User: The target is a ferrous iron transporter FeoA-like domain-containing protein from Bacillota: MVQPWNLAALGEGESGYVISVSTHPALKHRLEDLGLIPGTRVTCMARSPAGDPCAYLIRGALIALRQADAREIALRPAQEWRG

The starting nanobody is: QVQLVESGGALVQPGGSLRLSCAASGFTISDYLMRWYRQAPGKEREWVAAILSGGRFITYEDSVKGRFTISRDDARNTVYLQMNSLKPEDTAVYYCAATNVEEFFKGLGREPYDHWGQGTQVTVSS

Here is the predicted structure of the unmutated complex.
């Protein structure tokens, strides 16, 4: 029943927790330096009018990512409880 | 001129509460991403909380979740940080920041995208 989630699937105001970052190596390195690593909470703060790119909040940093890159960042939903 | 002014910082005992205010002038916060940061002596500045227009999109740094509440009053052009259950680890200078999201997307780099206040000191000590 659980469907794969990714960062591109977040609507404005929605959050998820990173499972993995499988973007192009150079981008992956930059994202990991910003703290985008497994367990990090990410929130979609805004979508541009065309829906691409979107602005994401990662440990306080606002980062624009294109949907093509965001699809390569696996998330789990930000559920209020575990289990 | 564009300005953010933080206030409400004080000395409080562990377990206490404070409400910080961030008043904006020279612009309206209605379309801005508003954030709180803090910086303890000898440490890097860290993000605390964020709120987007309409108050609907709110997120917190994990260590403050459940204790701190960010809110905004667009009519008063002010953002608040209600801090409950304060701990010595919360001791820091608290700053607010404002970012115009449309300008962020456009990449119009001639003016700063972020406006910052000068901070207000919060000290949690017995």
């Amino acid at each position: 029943m659980v469907q794969p989630w990714n960062l591109a699937a977040l609507g404005e105001g929605e959050s998820g927790y990173v499972i993995s970052v499988s973007t192009h190596p150079a981008l992956k390195h930059r994202l990991e330096d910003l703290g985008l690593i497994p367990g990090t909470r990410v929130t979609c703060m805004a979508r541009s009018p065309a829906g691409d790119p979107c602005a994401y909040l990662i440990r306080g940093a606002l980062i624009a990512l294109r949907q093509a890159d965001a699809r390569e960042i696996a998330l789990r939903p930000a559920q209020e409880w575990r289990g | 001129q564009v300005q953010l002014v933080e206030s409400g910082g004080a000395l409080v005992q562990p377990g206490g509460s404070l409400r910080l205010s961030c008043a904006a002038s020279g612009f309206t916060i209605s379309d801005y991403l508003m954030r709180w940061y803090r910086q303890a002596p000898g440490k890097e500045r860290e993000w605390v909380a964020a709120i987007l227009s309409g108050g609907r999109f709110i997120t917190y740094e994990d260590s403050v979740k459940g204790r701190f509440t960010i809110s905004r009053d667009d009519a008063r052009n002010t953002v608040y940080l209600q801090m409950n259950s304060l701990k010595p680890e919360d001791t820091a200078v608290y700053y607010c920041a404002a970012t115009n999201v449309e300008e962020f997307f456009k990449g119009l780099g001639r003016e700063p995208y972020d406006h910052w206040g000068q901070g207000t000191q919060v000290t949690v000590s017995s």

How does it sit?

Reply: The structures are computed, and every binding verdict is a prediction from a modelled interface, not a measurement. Numbering runs sequentially along each chain.

In CDR3, F104 lies against target A55 and L62 to A64, while F105 covers target A46 to S48 and P53 to A55. CDR1's L33 meets target L62. CDR1's R35 and framework Y37 hydrogen-bond to the target's G60 backbone, beside framework W47. In CDR2, L52 rests on target M45, and F57 on target E12 and G13.

User: I need a binder at least as good as the start. Does L52N clear that bar?

Reply: Yes, it is predicted to surpass it and becomes the running best. Asparagine only grazes target M45, but binder L33 now reaches that methionine, and binder T59 hydrogen-bonds to target R41. The benefit may come from these neighbours settling in.

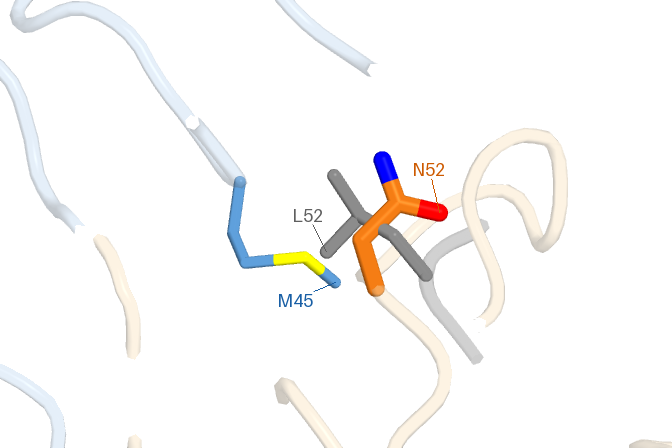
L52N beside target M45, with the old side chain gray, the new one orange and the target blue. These views use one predicted model apiece and draw its polar contacts as dashes; the description keeps to bonds found in a majority of the models.

User: Claim: T59Y and the running best bind about equally. True or false?

Reply: False; the mutant is predicted to bind worse. This CDR2 position trades its hydrogen bond to target R41 for packing against target T43, M45 and L57, apparently a poor exchange.

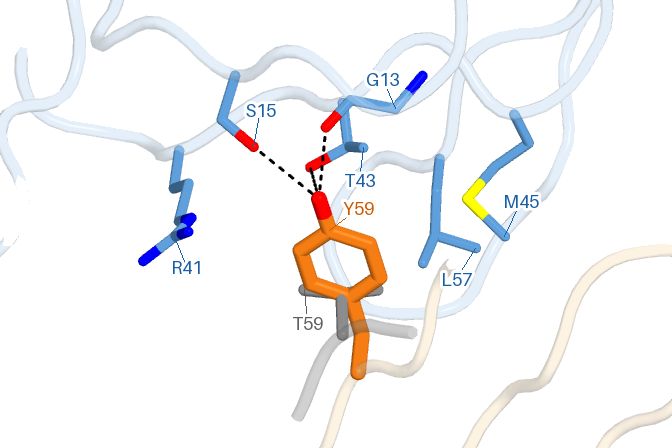
T59Y with target R41, T43, M45 and L57.

User: What would you expect from I51Q?

Reply: Expect roughly unchanged binding. Either side chain at this CDR2 position scarcely reaches target M45, so there seems little to gain. I51 stays.

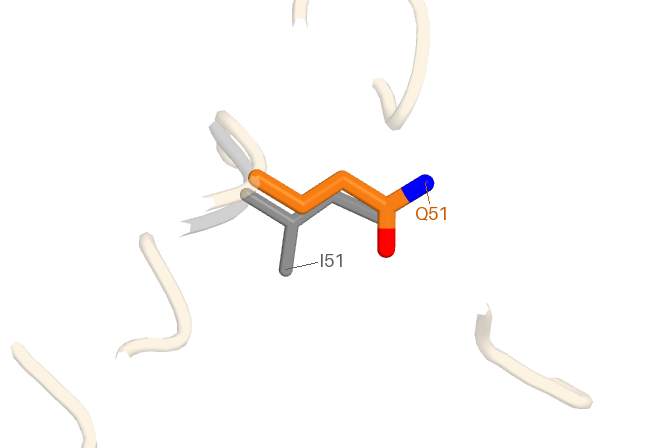
I51Q, with no target residue near enough to draw.

User: Say we engineer in F104L. Gain, loss, or no real change?

Reply: A predicted gain, so F104L joins L52N in the running best. Leucine keeps the ring's contacts with target A55, L62, I63 and A64. Binder A50 now meets target L57, and binder N52 packs against target M45 and hydrogen-bonds to its backbone. A smaller hydrophobic residue may let CDR2 sit closer.

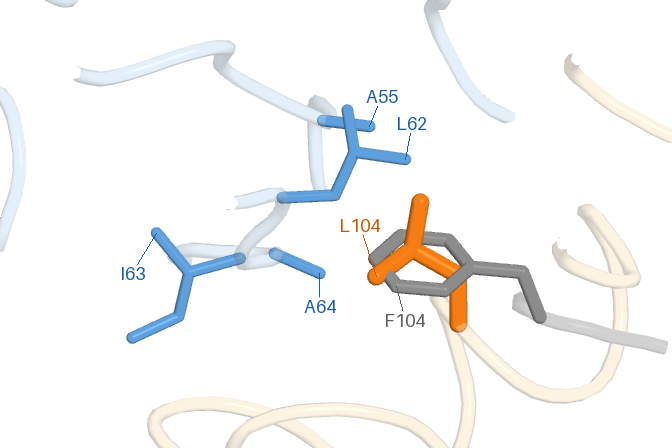
F104L with target A55, L62, I63 and A64.

User: Up, down, or flat: how does R35L affect binding?

Reply: Sharply down, in the prediction. Leucine keeps arginine's contact with target L62 but cannot hydrogen-bond to the target's G60 backbone. The new contacts of binder A50 and N52 also disappear.

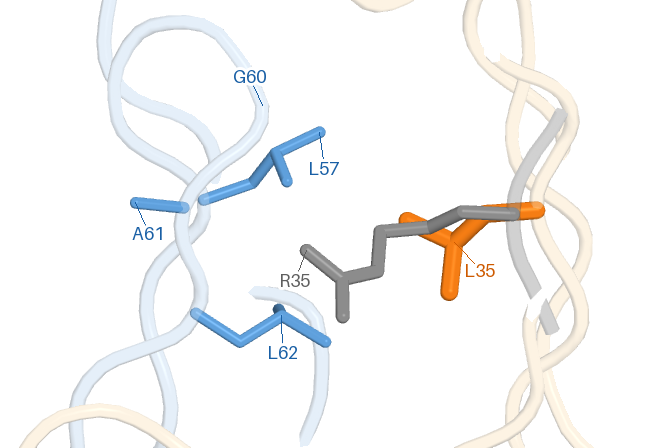
R35L with target G60 and L62.

User: Is binding impaired by I51F?

Reply: Yes, predicted binding is impaired. Like isoleucine, the ring hardly meets target M45. Binder N52 gains a hydrogen bond to target E12, but binder R35, W47 and A50 lose their links to target G60, R59 and L57, respectively. The bulk may displace its neighbours.

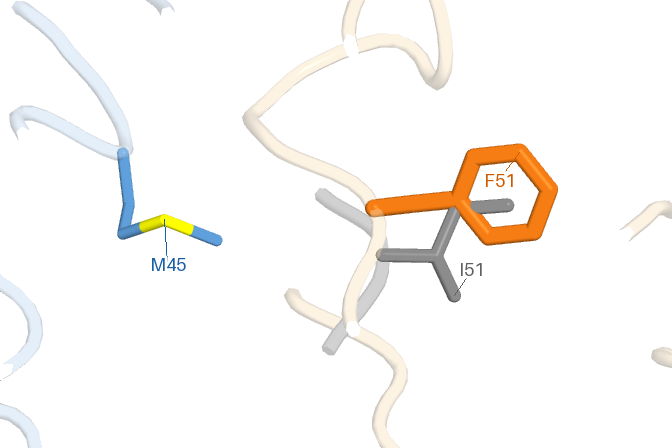
I51F near target M45.

User: Does R35Y at least match the running best?

Reply: No, it is predicted to fall far short. Tyrosine still touches target L62, but the bond to target G60 goes, along with the binder's A50 and N52 contacts. A hydroxyl on a rigid ring apparently cannot replace arginine's long, flexible donor.

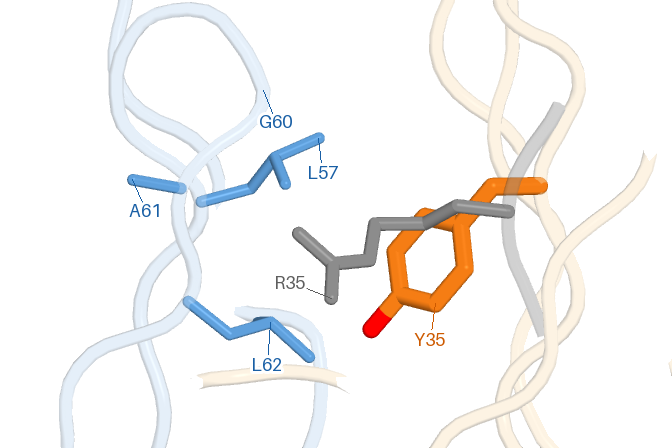
R35Y with target G60 and L62.

User: True or false: F57H binds about as well as the running best.

Reply: True, as modelled. Histidine keeps the packing against target E12 and G13 and adds a hydrogen bond to E12, perhaps worth little in competition with water. The mutation is not carried forward.

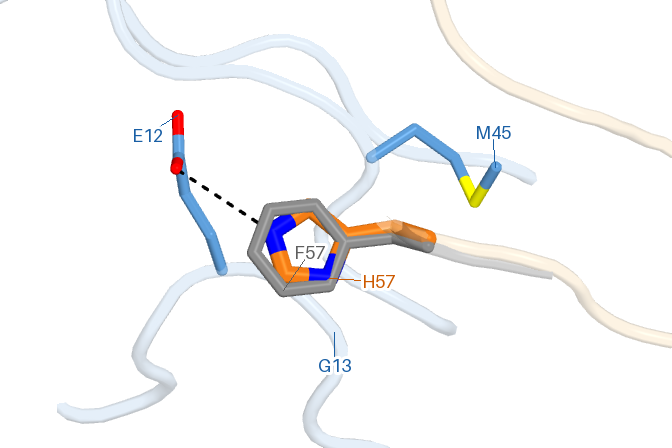
F57H with target E12, G13 and M45.

User: What should I expect with P112L?

Reply: Expect weaker binding, likely. This CDR3 proline rests on target L62, which leucine only brushes, and binder L104 loses target A55 and A64. Proline's rigidity may hold the loop in shape.

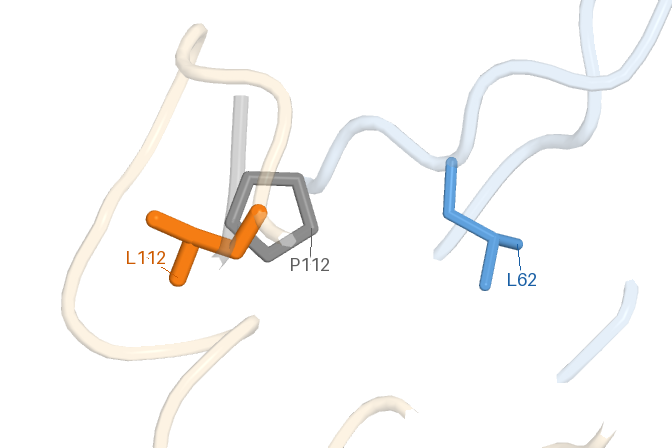
P112L beside target L62.

User: Suppose we introduce R110N. Gain, loss, or no real change?

Reply: No real change is predicted, so R110 stays. This CDR3 arginine skims target L62 and I63. Asparagine instead hydrogen-bonds to R30 in a target helix, with no evident benefit.

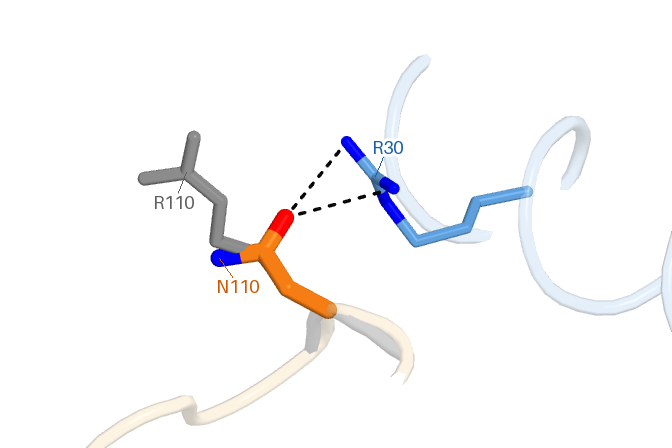
R110N beside target R30.

User: Up, down, or flat for L33R?

Reply: Far down, by prediction. Leucine lies against target M45 and L62, a hydrophobic patch that probably tolerates charge poorly. The mutant cannot be placed reliably on the target, so no new contacts can confirm this.

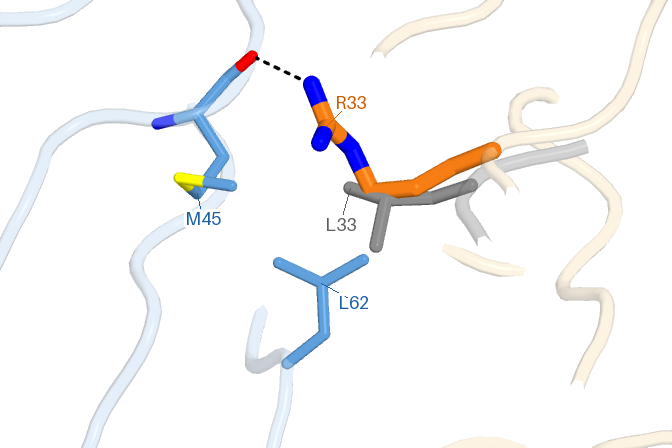
L33R with target M45 and L62.

User: Does R35V impair binding?

Reply: Yes, severely in the model. Arginine reaches target G60 and L62, whereas valine, presumably too short, makes no lasting contact. Binder A50, N52 and T99 lose packing too. Binder Y113 picks up a bond to the target's G60 backbone without rescuing the mutant.

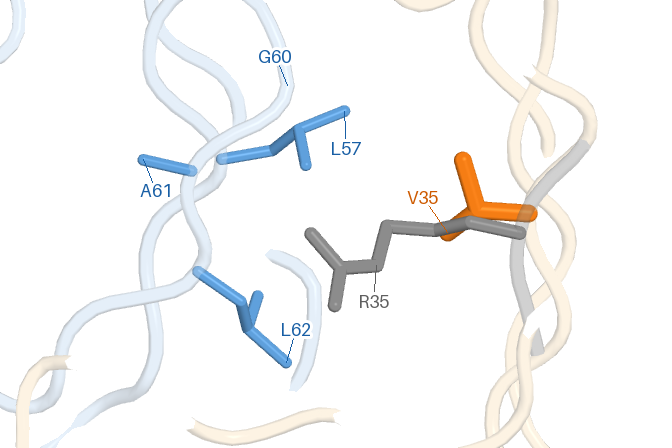
R35V with target G60 and L62.

User: Does A50L clear the bar set by the running best?

Reply: No, its predicted binding falls short. This CDR2 position switches from target L57 to target M45 and L62, while binder L33 and N52 lose their packing against M45, suggesting crowding. Binder W47 also leaves target R59, and binder R110 nears the like-charged target R30.

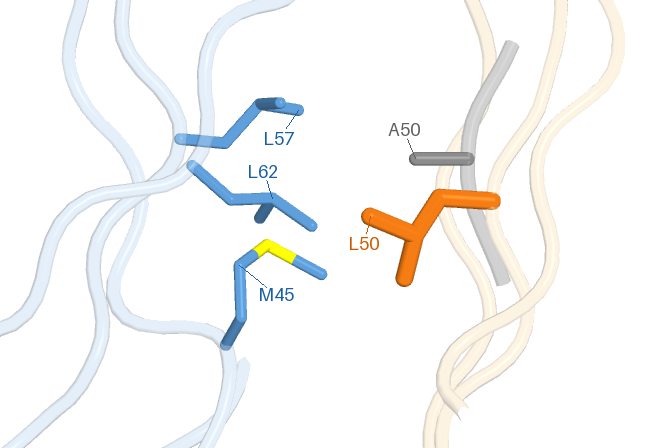
A50L with target M45, L57 and L62.

User: Claim: F105Y and the running best bind about equally. True or false?

Reply: False; the mutant's computed binding is far worse. Phenylalanine spans target A46 to S48 and P53 to A55, while tyrosine meets only target P53 and A64. Binder A50, T59 and Y60 lose contacts as well. The site seems unable to accommodate the added hydroxyl.

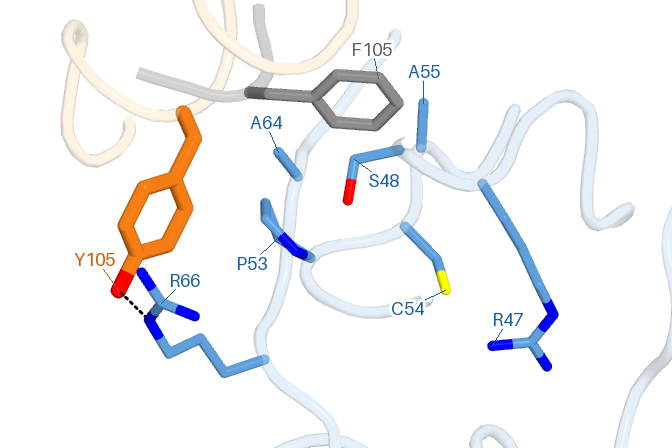
F105Y with target R47, S48, P53, C54, A55 and A64.

User: What would you expect from the reversion N52L?

Reply: Expect much weaker binding. Leucine still lies against target M45 but lacks the amide to hydrogen-bond with its backbone. Binder A50 and T59 also come away from target L57 and T43, suggesting that this bond helps anchor CDR2.

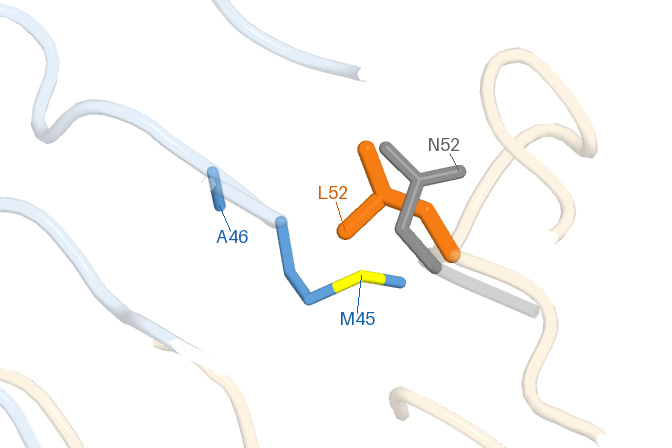
N52L with target M45 and A46.

User: Say we put in L104W. Gain, loss, or no real change?

Reply: A large predicted loss. Tryptophan keeps leucine's partners and adds target M45, Y56 and a hydrogen bond to the target's I63 backbone. Yet binder A50 and T59 lose target L57 and T43. With leucine also beating phenylalanine, bulk here may prop the interface open.

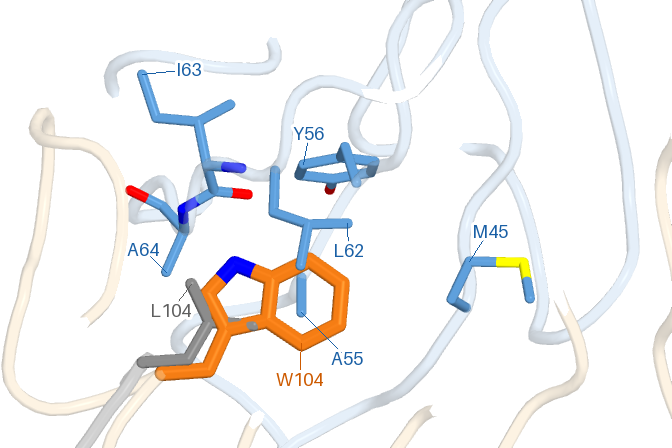
L104W with target M45, A55, Y56, L62, I63 and A64.

User: Up, down, or flat: what does F57A do?

Reply: Up, as predicted, making this the running best. Alanine gives up target E12 and G13 and touches target M45, while binder R56 forms a salt bridge with target E12. Removing the ring may make room for a charge pair that neither phenylalanine nor histidine allows.

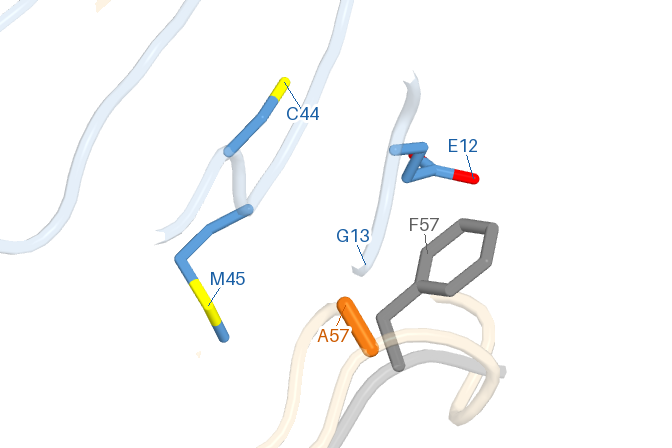
F57A with target E12, G13 and M45.

User: Which design is best overall?

Reply: The one carrying L52N, F57A and F104L, predicted to bind far better than the start, with a confidently modelled interface: QVQLVESGGALVQPGGSLRLSCAASGFTISDYLMRWYRQAPGKEREWVAAINSGGRAITYEDSVKGRFTISRDDARNTVYLQMNSLKPEDTAVYYCAATNVEELFKGLGREPYDHWGQGTQVTVSS

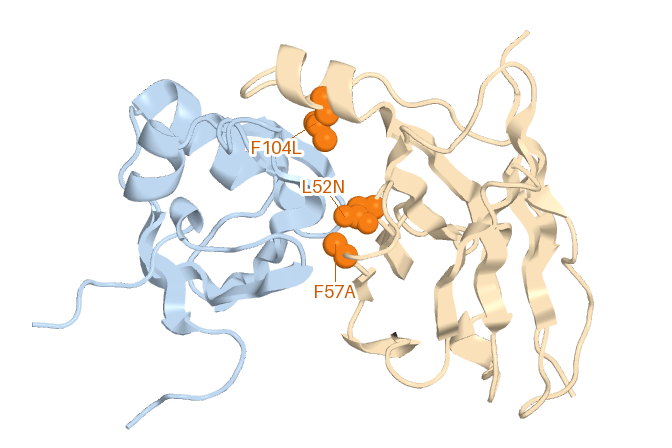
The final complex, with the target pale blue, the binder pale orange and the changed side chains as orange spheres.

User: What does this target want from a binder?

Reply: The predictions favor closely fitted hydrophobic side chains against the target's strands: leucine at binder positions 33 and 104, alanine at 50, phenylalanine at 105 and proline at 112. They also favor polar groups that reach the target's backbone, with binder R35 bonding to target G60 and binder N52 to target M45. Threonine suits binder position 59, and alanine at 57 appears to let binder R56 pair with target E12.

In the binder, they disfavor replacing R35, putting arginine at 33 or a hydroxyl on F105, and adding bulk at 50, 51, 59 or 104. An extra local contact is no sure gain, especially when contacts elsewhere are lost.